# Designing a minibinder around a target arginine

An arginine on a helix sat at the centre of this binding site, offering a charged tip for salt bridges and a long stem for packing. It belonged to a peptidase metallopeptidase domain-containing protein from Secundilactobacillus similis. All structures here were computed, so every effect on binding was a prediction rather than a measurement.

The target sequence, possibly a single domain: MNLLKQGLLLLGMLGGLVTEPLSSRAKLVTRTEFARGQLPRMTQWSQFQSADRTTDRAPLAVGPVWTPATQRWQQTTITYRLAPMSAYYRQIWRSAARHWSRVSLINLVETKAKSADITVQTKKQPAHVAPSIVGMTTSRHYSRTKLANLNVLATATATLYRDTTKALRYTRLQRIHVAEHEFGHTLGLQHAPFQQSVMYYVTRDRTITVADIRGIQRAYAN

The starting minibinder, 91 residues long: MIVKVLIPLIPYSETDVDLDKVDKEIDKRAKEILKKYYDEVKQIGIGKFEVFFKEPKTEKELKKIEKEFQKELKKALKEIEKEFGVEISII

Predicted complex (target, then binder):
Amino acid sequence: MNLLKQGLLLLGMLGGLVTEPLSSRAKLVTRTEFARGQLPRMTQWSQFQSADRTTDRAPLAVGPVWTPATQRWQQTTITYRLAPMSAYYRQIWRSAARHWSRVSLINLVETKAKSADITVQTKKQPAHVAPSIVGMTTSRHYSRTKLANLNVLATATATLYRDTTKALRYTRLQRIHVAEHEFGHTLGLQHAPFQQSVMYYVTRDRTITVADIRGIQRAYAN
Amino acid sequence: MIVKVLIPLIPYSETDVDLDKVDKEIDKRAKEILKKYYDEVKQIGIGKFEVFFKEPKTEKELKKIEKEFQKELKKALKEIEKEFGVEISII
Repeated sequence: MNLLKQGLLLLGMLGGLVTEPLSSRAKLVTRTEFARGQLPRMTQWSQFQSADRTTDRAPLAVGPVWTPATQRWQQTTITYRLAPMSAYYRQIWRSAARHWSRVSLINLVETKAKSADITVQTKKQPAHVAPSIVGMTTSRHYSRTKLANLNVLATATATLYRDTTKALRYTRLQRIHVAEHEFGHTLGLQHAPFQQSVMYYVTRDRTITVADIRGIQRAYAN
Repeated sequence: MIVKVLIPLIPYSETDVDLDKVDKEIDKRAKEILKKYYDEVKQIGIGKFEVFFKEPKTEKELKKIEKEFQKELKKALKEIEKEFGVEISII
């Protein structure tokens, strides 16, 4: 009874039952409450890149660790839209969104609305971007609004570079890993300082791990 | 009593398998199994369910239900892997 009554998310369970009581005291501030400001709210930008390789080797994770977060959405049902792209890349982005939704209490919901929280796009790499960069996320957060000591996200855009991943011979699955990494940034996660994470700087062969699930749970608790 | 159930798993394929169909089949099978143990089951998102008990259960009973659910789910996942040609990673 206590395990199910406490609504504890048991990380790493083998397809197991993870329960949280609906009467939980988790009190997320609604997006509407943030939008009630009297003046236009000041925002700040963040930008993150992911690469095919790095010269530094972070250690493998030992013991209970979690992927760090500095930002979060006010809500846990978060909308995303697909910028124009081929069916192949639409499936890649949709798979990444489903993976994050499936492993956490976050629910990433596709919409066509221009007011979506997240925009995902697949583009040719700009000439000024280093040739090993396979993805990029930019986000805006409110300058003076925090929830659980994290900056509250206003909008985010995630990008996968189709020409760069093609030239580097990424498989479809490896492109899904890039999309998972960029979606992780749109949820407020930072790069992991350890290799066992989709949020490691090089994500070609990295997918969502227990460390990433813990990171989301810690950021979105309360 | 209503509780949330989360099933953390990720299906993969290198081929052009319709992973949306795979996800729906996984959740269909999971819901069918949950209905054996709970009075009501409602899906609230991908891999997420609300389950209802009208009568409280002991911790021992809940552990038994969890064990049987995991066993049945593991079997169902192997059938789905075979049917669709996918690999399902449990986290």

That arginine was the target's R102. Binder D23 and D27 formed salt bridges with it, while binder L9 and I46 lay against it. Nearby, the binder's I10 rested on target H99, V103 and I208, and its K48 reached toward the target backbone. Each trial made one or two swaps in the reference, the best binder up to that point.

## 1. Positions 3 and 7

Swapping V to L at position 3 and I to V at position 7 was predicted to boost binding, and both were kept. Strand residue 3 began to graze target G16, while loop residue 7 brushed target G7 instead of G16, staying near R102. The binder shifted, its I91 gaining target I208 and T209 and its I90 losing target L14. That resettling may have supplied the benefit, though neither swap was tested alone.

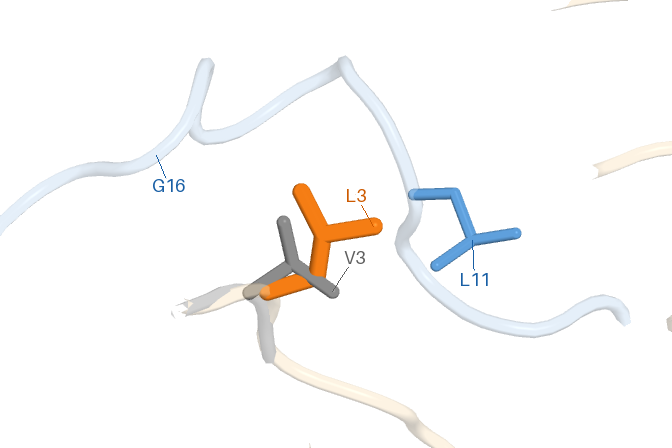
V to L at position 3, with the old side chain gray, the new one orange, and target L11 and G16 blue. Only one of the repeated predictions is pictured each time, with dashes for its possible hydrogen bonds; only those that persist from model to model count as bonds in the text.

## 2. Positions 7 and 38

Next came V to Y at position 7 and Y to F at position 38, a pair predicted to be helpful and carried forward. Both sat in loops. Residue 7 still only skimmed target G7 and R102, and residue 38 had no lasting contact before or after, so the contacts left the gain unexplained.

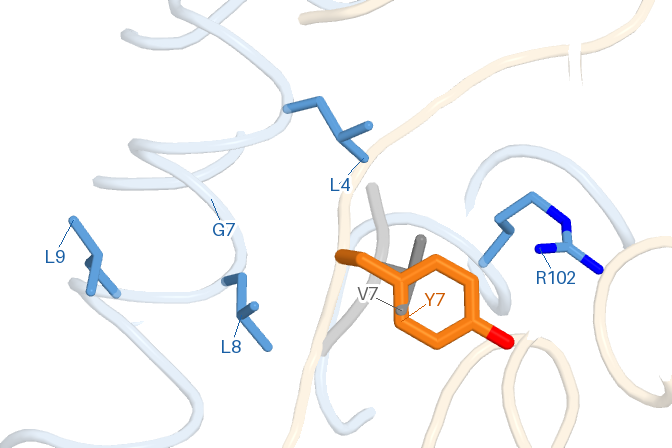
V to Y at position 7, near target G7, L8, L9 and R102.

## 3. Position 23

A single swap, D to V at position 23, was predicted to diminish binding sharply. From the binder's first helix, the aspartate had formed salt bridges with target R98 and R102. With valine, no reliable binding arrangement emerged, plausibly because a nonpolar side chain could not balance those positive charges.

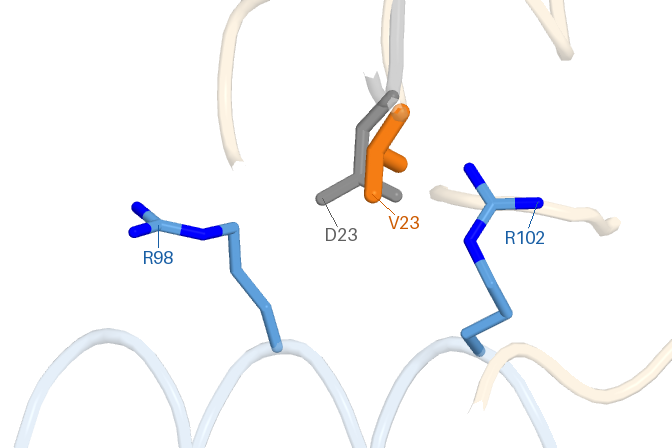
D to V at position 23, beside target R98 and R102.

## 4. Positions 9 and 69

Combining L to W at position 9 with F to R at position 69 was predicted to be very harmful. Binder L9, on a strand, had leaned on target R102, whereas binder F69, in the second helix, had no steady target partner. The variant could not be placed with confidence. Tryptophan may have crowded the interface, or arginine may have unsettled the fold.

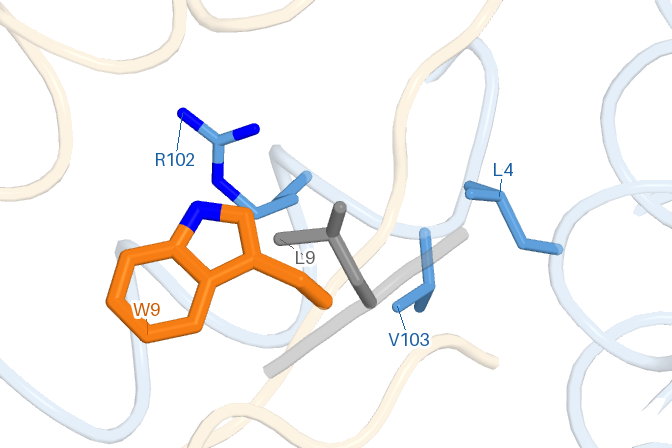
L to W at position 9, with target L4, R102 and V103.

## 5. Position 9

On its own, L to Q at position 9 was predicted to diminish binding greatly. Where leucine had nestled against target R102, glutamine yielded no convincing complex. Since the two were similar in size, this suggested that the arginine's stem needed a nonpolar neighbour.

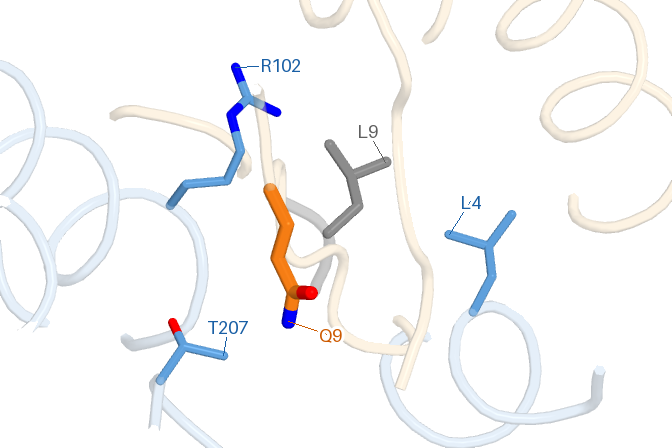
L to Q at position 9, with target L4, R102 and T207.

## 6. Positions 48 and 91

Swapping K to F at position 48 and I to W at position 91 was predicted to be severely harmful. The lysine, on a strand, had hydrogen-bonded to target N107 and the backbone of S101, S104 and I106. The terminal isoleucine had covered target I208, T209, V210 and I213. No dependable pose remained. Phenylalanine could not donate those bonds and tryptophan may have been too bulky, so either could have been responsible.

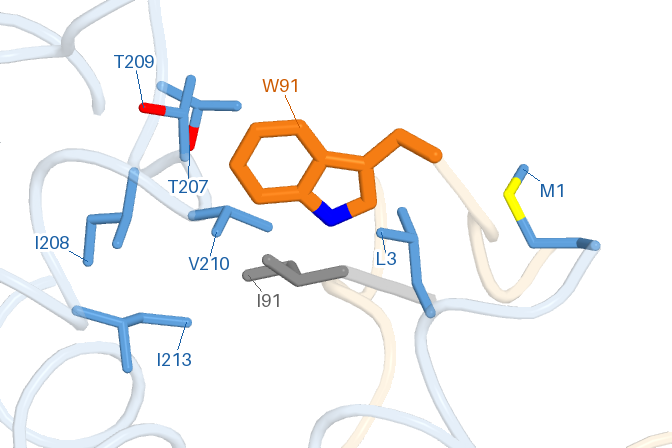
I to W at position 91, near target I208, T209, V210 and I213.

## 7. Positions 8 and 48

Together, P to D at position 8 and K to L at position 48 were predicted to diminish binding. The binder sat differently. Its loop residue 8 left target V103 and I213 to hydrogen-bond with H99, and its residue 48 traded the lysine's hydrogen bonds for packing against target V109. The new contacts apparently did not repay the losses.

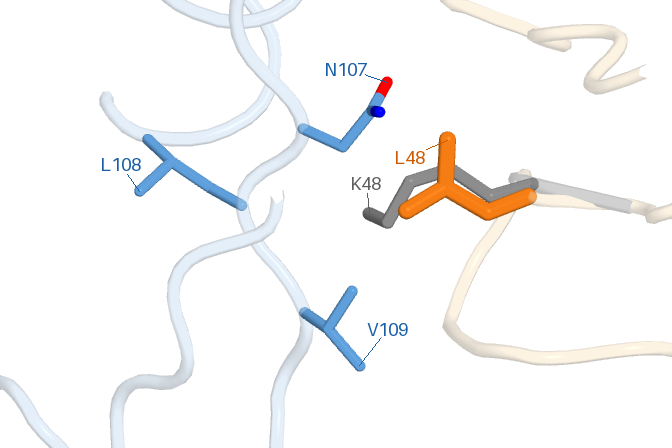
K to L at position 48, with target N107, L108 and V109.

## 8. Positions 6 and 9

Pairing L to S at position 6 with L to Q at position 9 was predicted to be very harmful. Strand residue 6 lost its packing against target V103 and S104 and its backbone bond to target L8. As the binder moved, its residue 9 left target R102 for H99 and the I208 backbone. The glutamine had already been costly alone, so serine's share remained unclear.

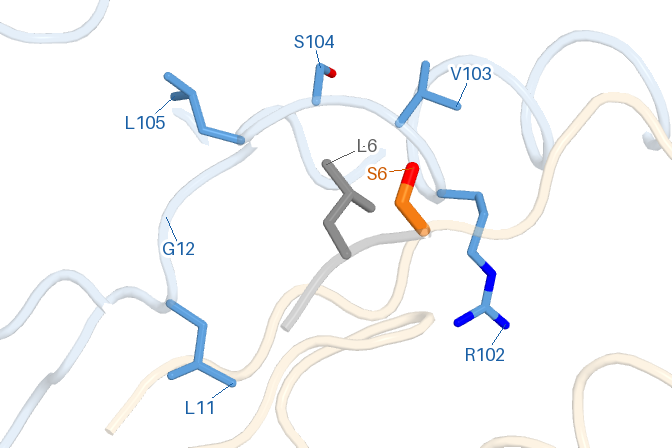
L to S at position 6, near target R102, V103 and S104.

## 9. Position 16

Changing D to N at position 16 was predicted to be harmless, though without clear benefit, and the reference kept its aspartate. This strand residue's salt bridge with target R172 faded to a glancing contact. That particular charge pair therefore seemed to contribute little.

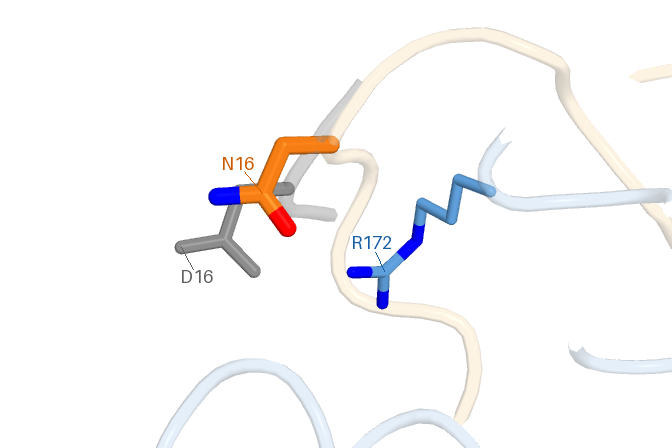
D to N at position 16, beside target R172.

## 10. Positions 23 and 69

The swaps D to E at position 23 and F to L at position 69 were predicted to diminish binding steeply. In a shifted pose, glutamate kept the salt bridge to target R102 but merely lay against R98, and the backbone hydrogen bond with R102 disappeared. Binder residue 69 still had no lasting target contact. The longer acid may have fitted poorly, although damage to the fold from losing phenylalanine was also possible.

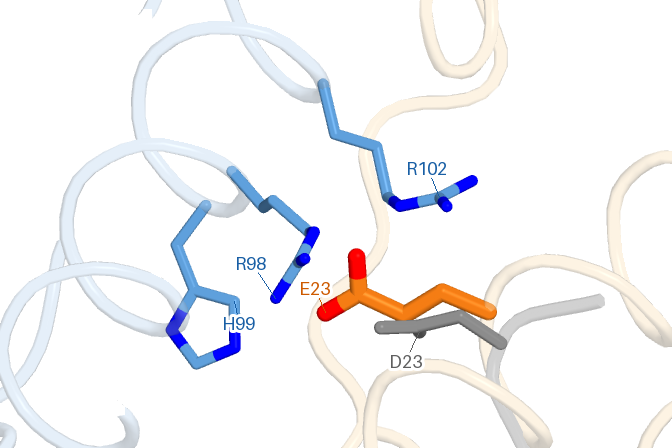
D to E at position 23, with target R98, H99 and R102.

## 11. Positions 2 and 26

Introducing I to M at position 2 and I to R at position 26 was predicted to be highly harmful. Strand residue 2 had lacked a steady target contact, and helix residue 26 had only grazed target R102. The binder's placement became uncertain, perhaps because the new arginine repelled the target's, or because the isoleucines had supported the fold.

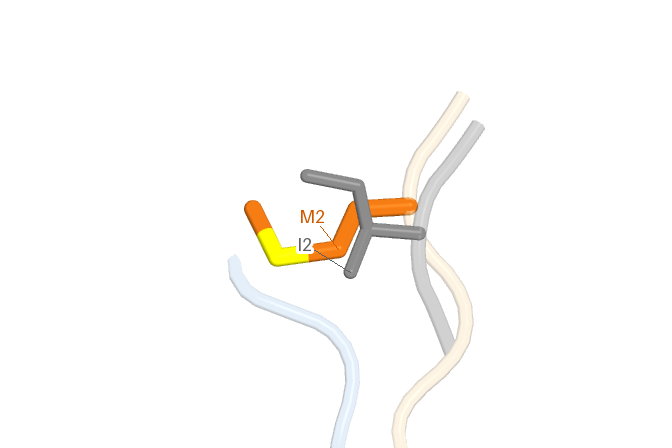
I to M at position 2, with no target residue close enough to draw.

## 12. Positions 10 and 77

With I to G at position 10 and L to I at position 77, binding was predicted to diminish greatly. Strand residue 10 had filled the space against target H99, V103 and I208, whereas glycine scarcely reached V103. The binder slid, and its P11 lost a backbone hydrogen bond to target H99. Helix residue 77 made no steady contact either way, making the missing side chain the likelier, though unproven, cause.

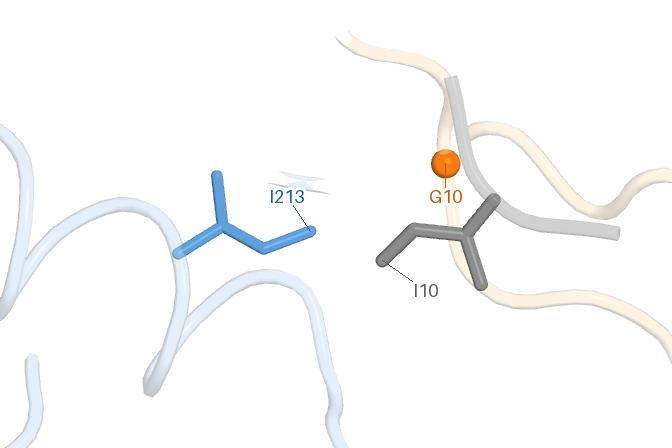
I to G at position 10, with target I213.

## 13. Positions 27 and 48

Swapping D to Y at position 27 and K to Q at position 48 was predicted to be very harmful, with no trustworthy pose. The first swap removed a helix residue's salt bridge to target R102. The second put a shorter, neutral donor where lysine had bonded to the target backbone. Either lost charge could have mattered.

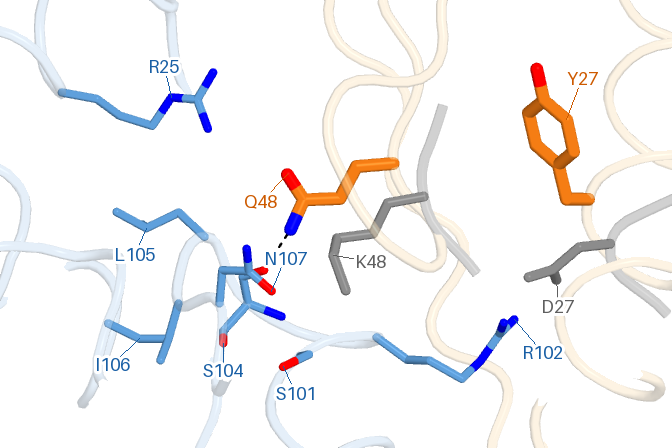
D to Y at position 27 and K to Q at position 48, near target S101, R102, S104 and I106.

## 14. Position 27

By itself, D to N at position 27 was predicted to diminish binding drastically. Asparagine preserved the shape of the side chain but could not form its salt bridge with target R102, and no credible complex emerged. The same swap had been tolerated at position 16, suggesting that the value of a charge depended on its partner and surroundings.

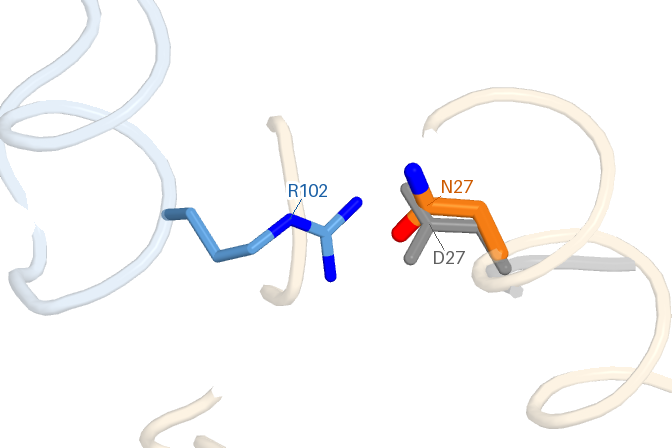
D to N at position 27, beside target R102.

## 15. Positions 44 and 91

The combination of I to R at position 44 and I to G at position 91 was predicted to be severely harmful. Strand residue 44 had made a backbone hydrogen bond with target N107, and residue 91 had rested on the patch around target V210 and I213. The variant had no reliable placement. Glycine offered that patch no side chain, but the arginine may also have disturbed its own strand.

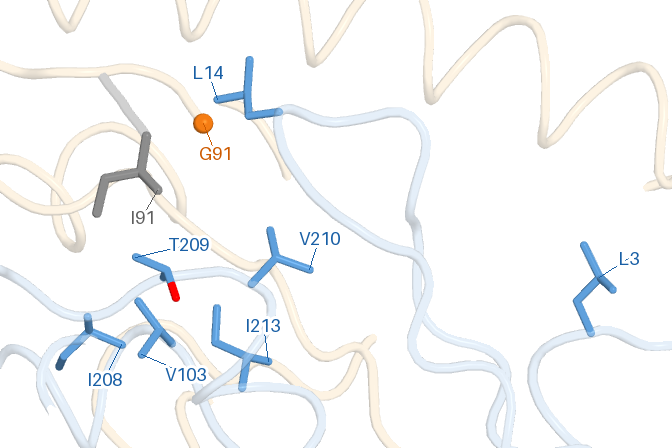
I to G at position 91, near target I208, V210 and I213.

## 16. Position 48

Reversing a charge, K to E at position 48, was predicted to diminish binding sharply, and no well-defined pose survived. Lysine's ammonium group had suited the backbone carbonyls of target S101, S104 and I106, where a helix gave way to a loop. Glutamate could not donate hydrogen bonds to them and was probably repelled.

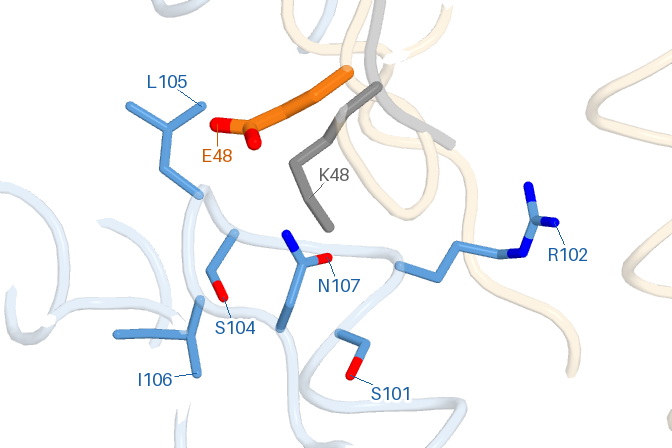
K to E at position 48, with target S101, S104, I106 and N107.

## 17. Positions 19 and 89

Swapping L to M at position 19 and S to Q at position 89 was predicted to be helpful, and the variant became the reference. Helix residue 19 still brushed target R98 but no longer S95, while strand residue 89 now just reached target T207. Such light contacts neither explained the gain nor singled out one swap.

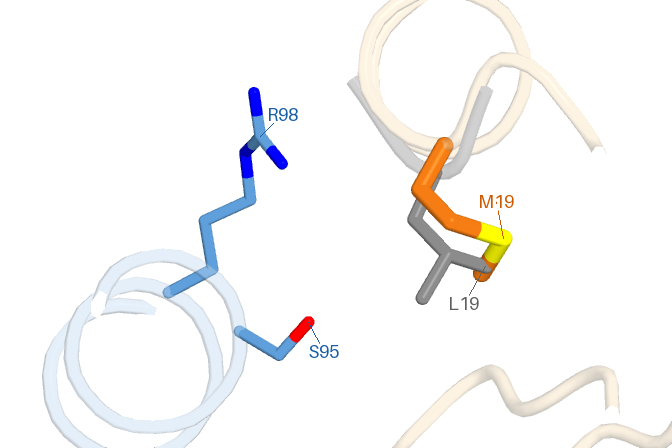
L to M at position 19, beside target S95 and R98.

## 18. Position 12

The swap Y to Q at position 12 was predicted to boost binding and was kept. Like tyrosine, glutamine lay against target L173 from the binder's second strand. Nearby, binder E14 gained hydrogen bonds to target T171 and the R172 backbone, while binder I46 lost touch with target S101. The slimmer side chain may have let the adjoining loop settle closer.

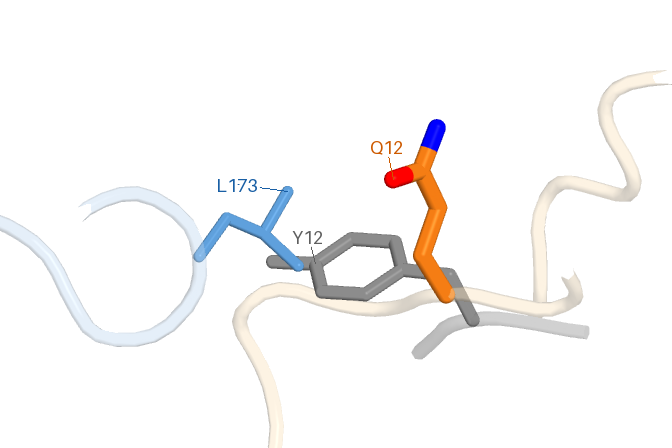
Y to Q at position 12, beside target L173.

## What the target wanted

The best design came from trial 18 and was predicted to bind far better than the start, with a confidently modelled interface. Its new residues were L3, Y7, Q12, M19, F38 and Q89.

Its sequence: MILKVLYPLIPQSETDVDMDKVDKEIDKRAKEILKKYFDEVKQIGIGKFEVFFKEPKTEKELKKIEKEFQKELKKALKEIEKEFGVEIQII

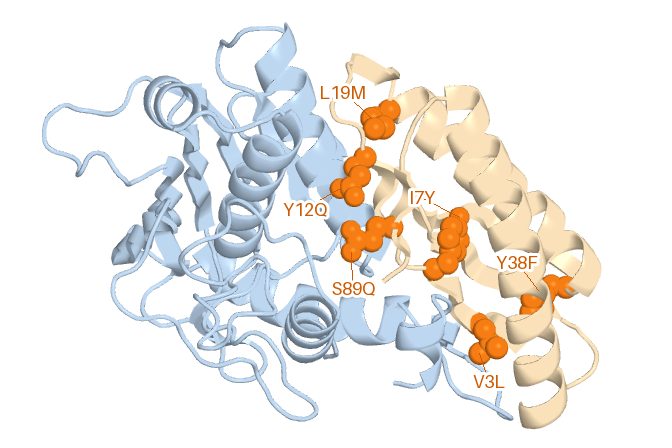
The whole final complex, with the target pale blue, the binder pale orange, and side chains differing from the start as orange spheres.

The predictions favored aspartates at binder positions 23 and 27, facing target R98 and R102, and leucine at position 9 against R102. They also favored lysine at position 48, donating hydrogen bonds to the target backbone. Single swaps supported each of these choices.

With less certainty, because the evidence came from paired swaps, they favored nonpolar binder residues L6, P8, I10 and I91 over the surface around target V103, I208, V210 and I213. The room for change lay at the margins, where glutamine outperformed tyrosine at position 12 and position 16 could spare its charge. The models argued against neutralizing the acids beside target R102, making position 9 polar, replacing the lysine, or stripping away the nonpolar side chains that carried the packing.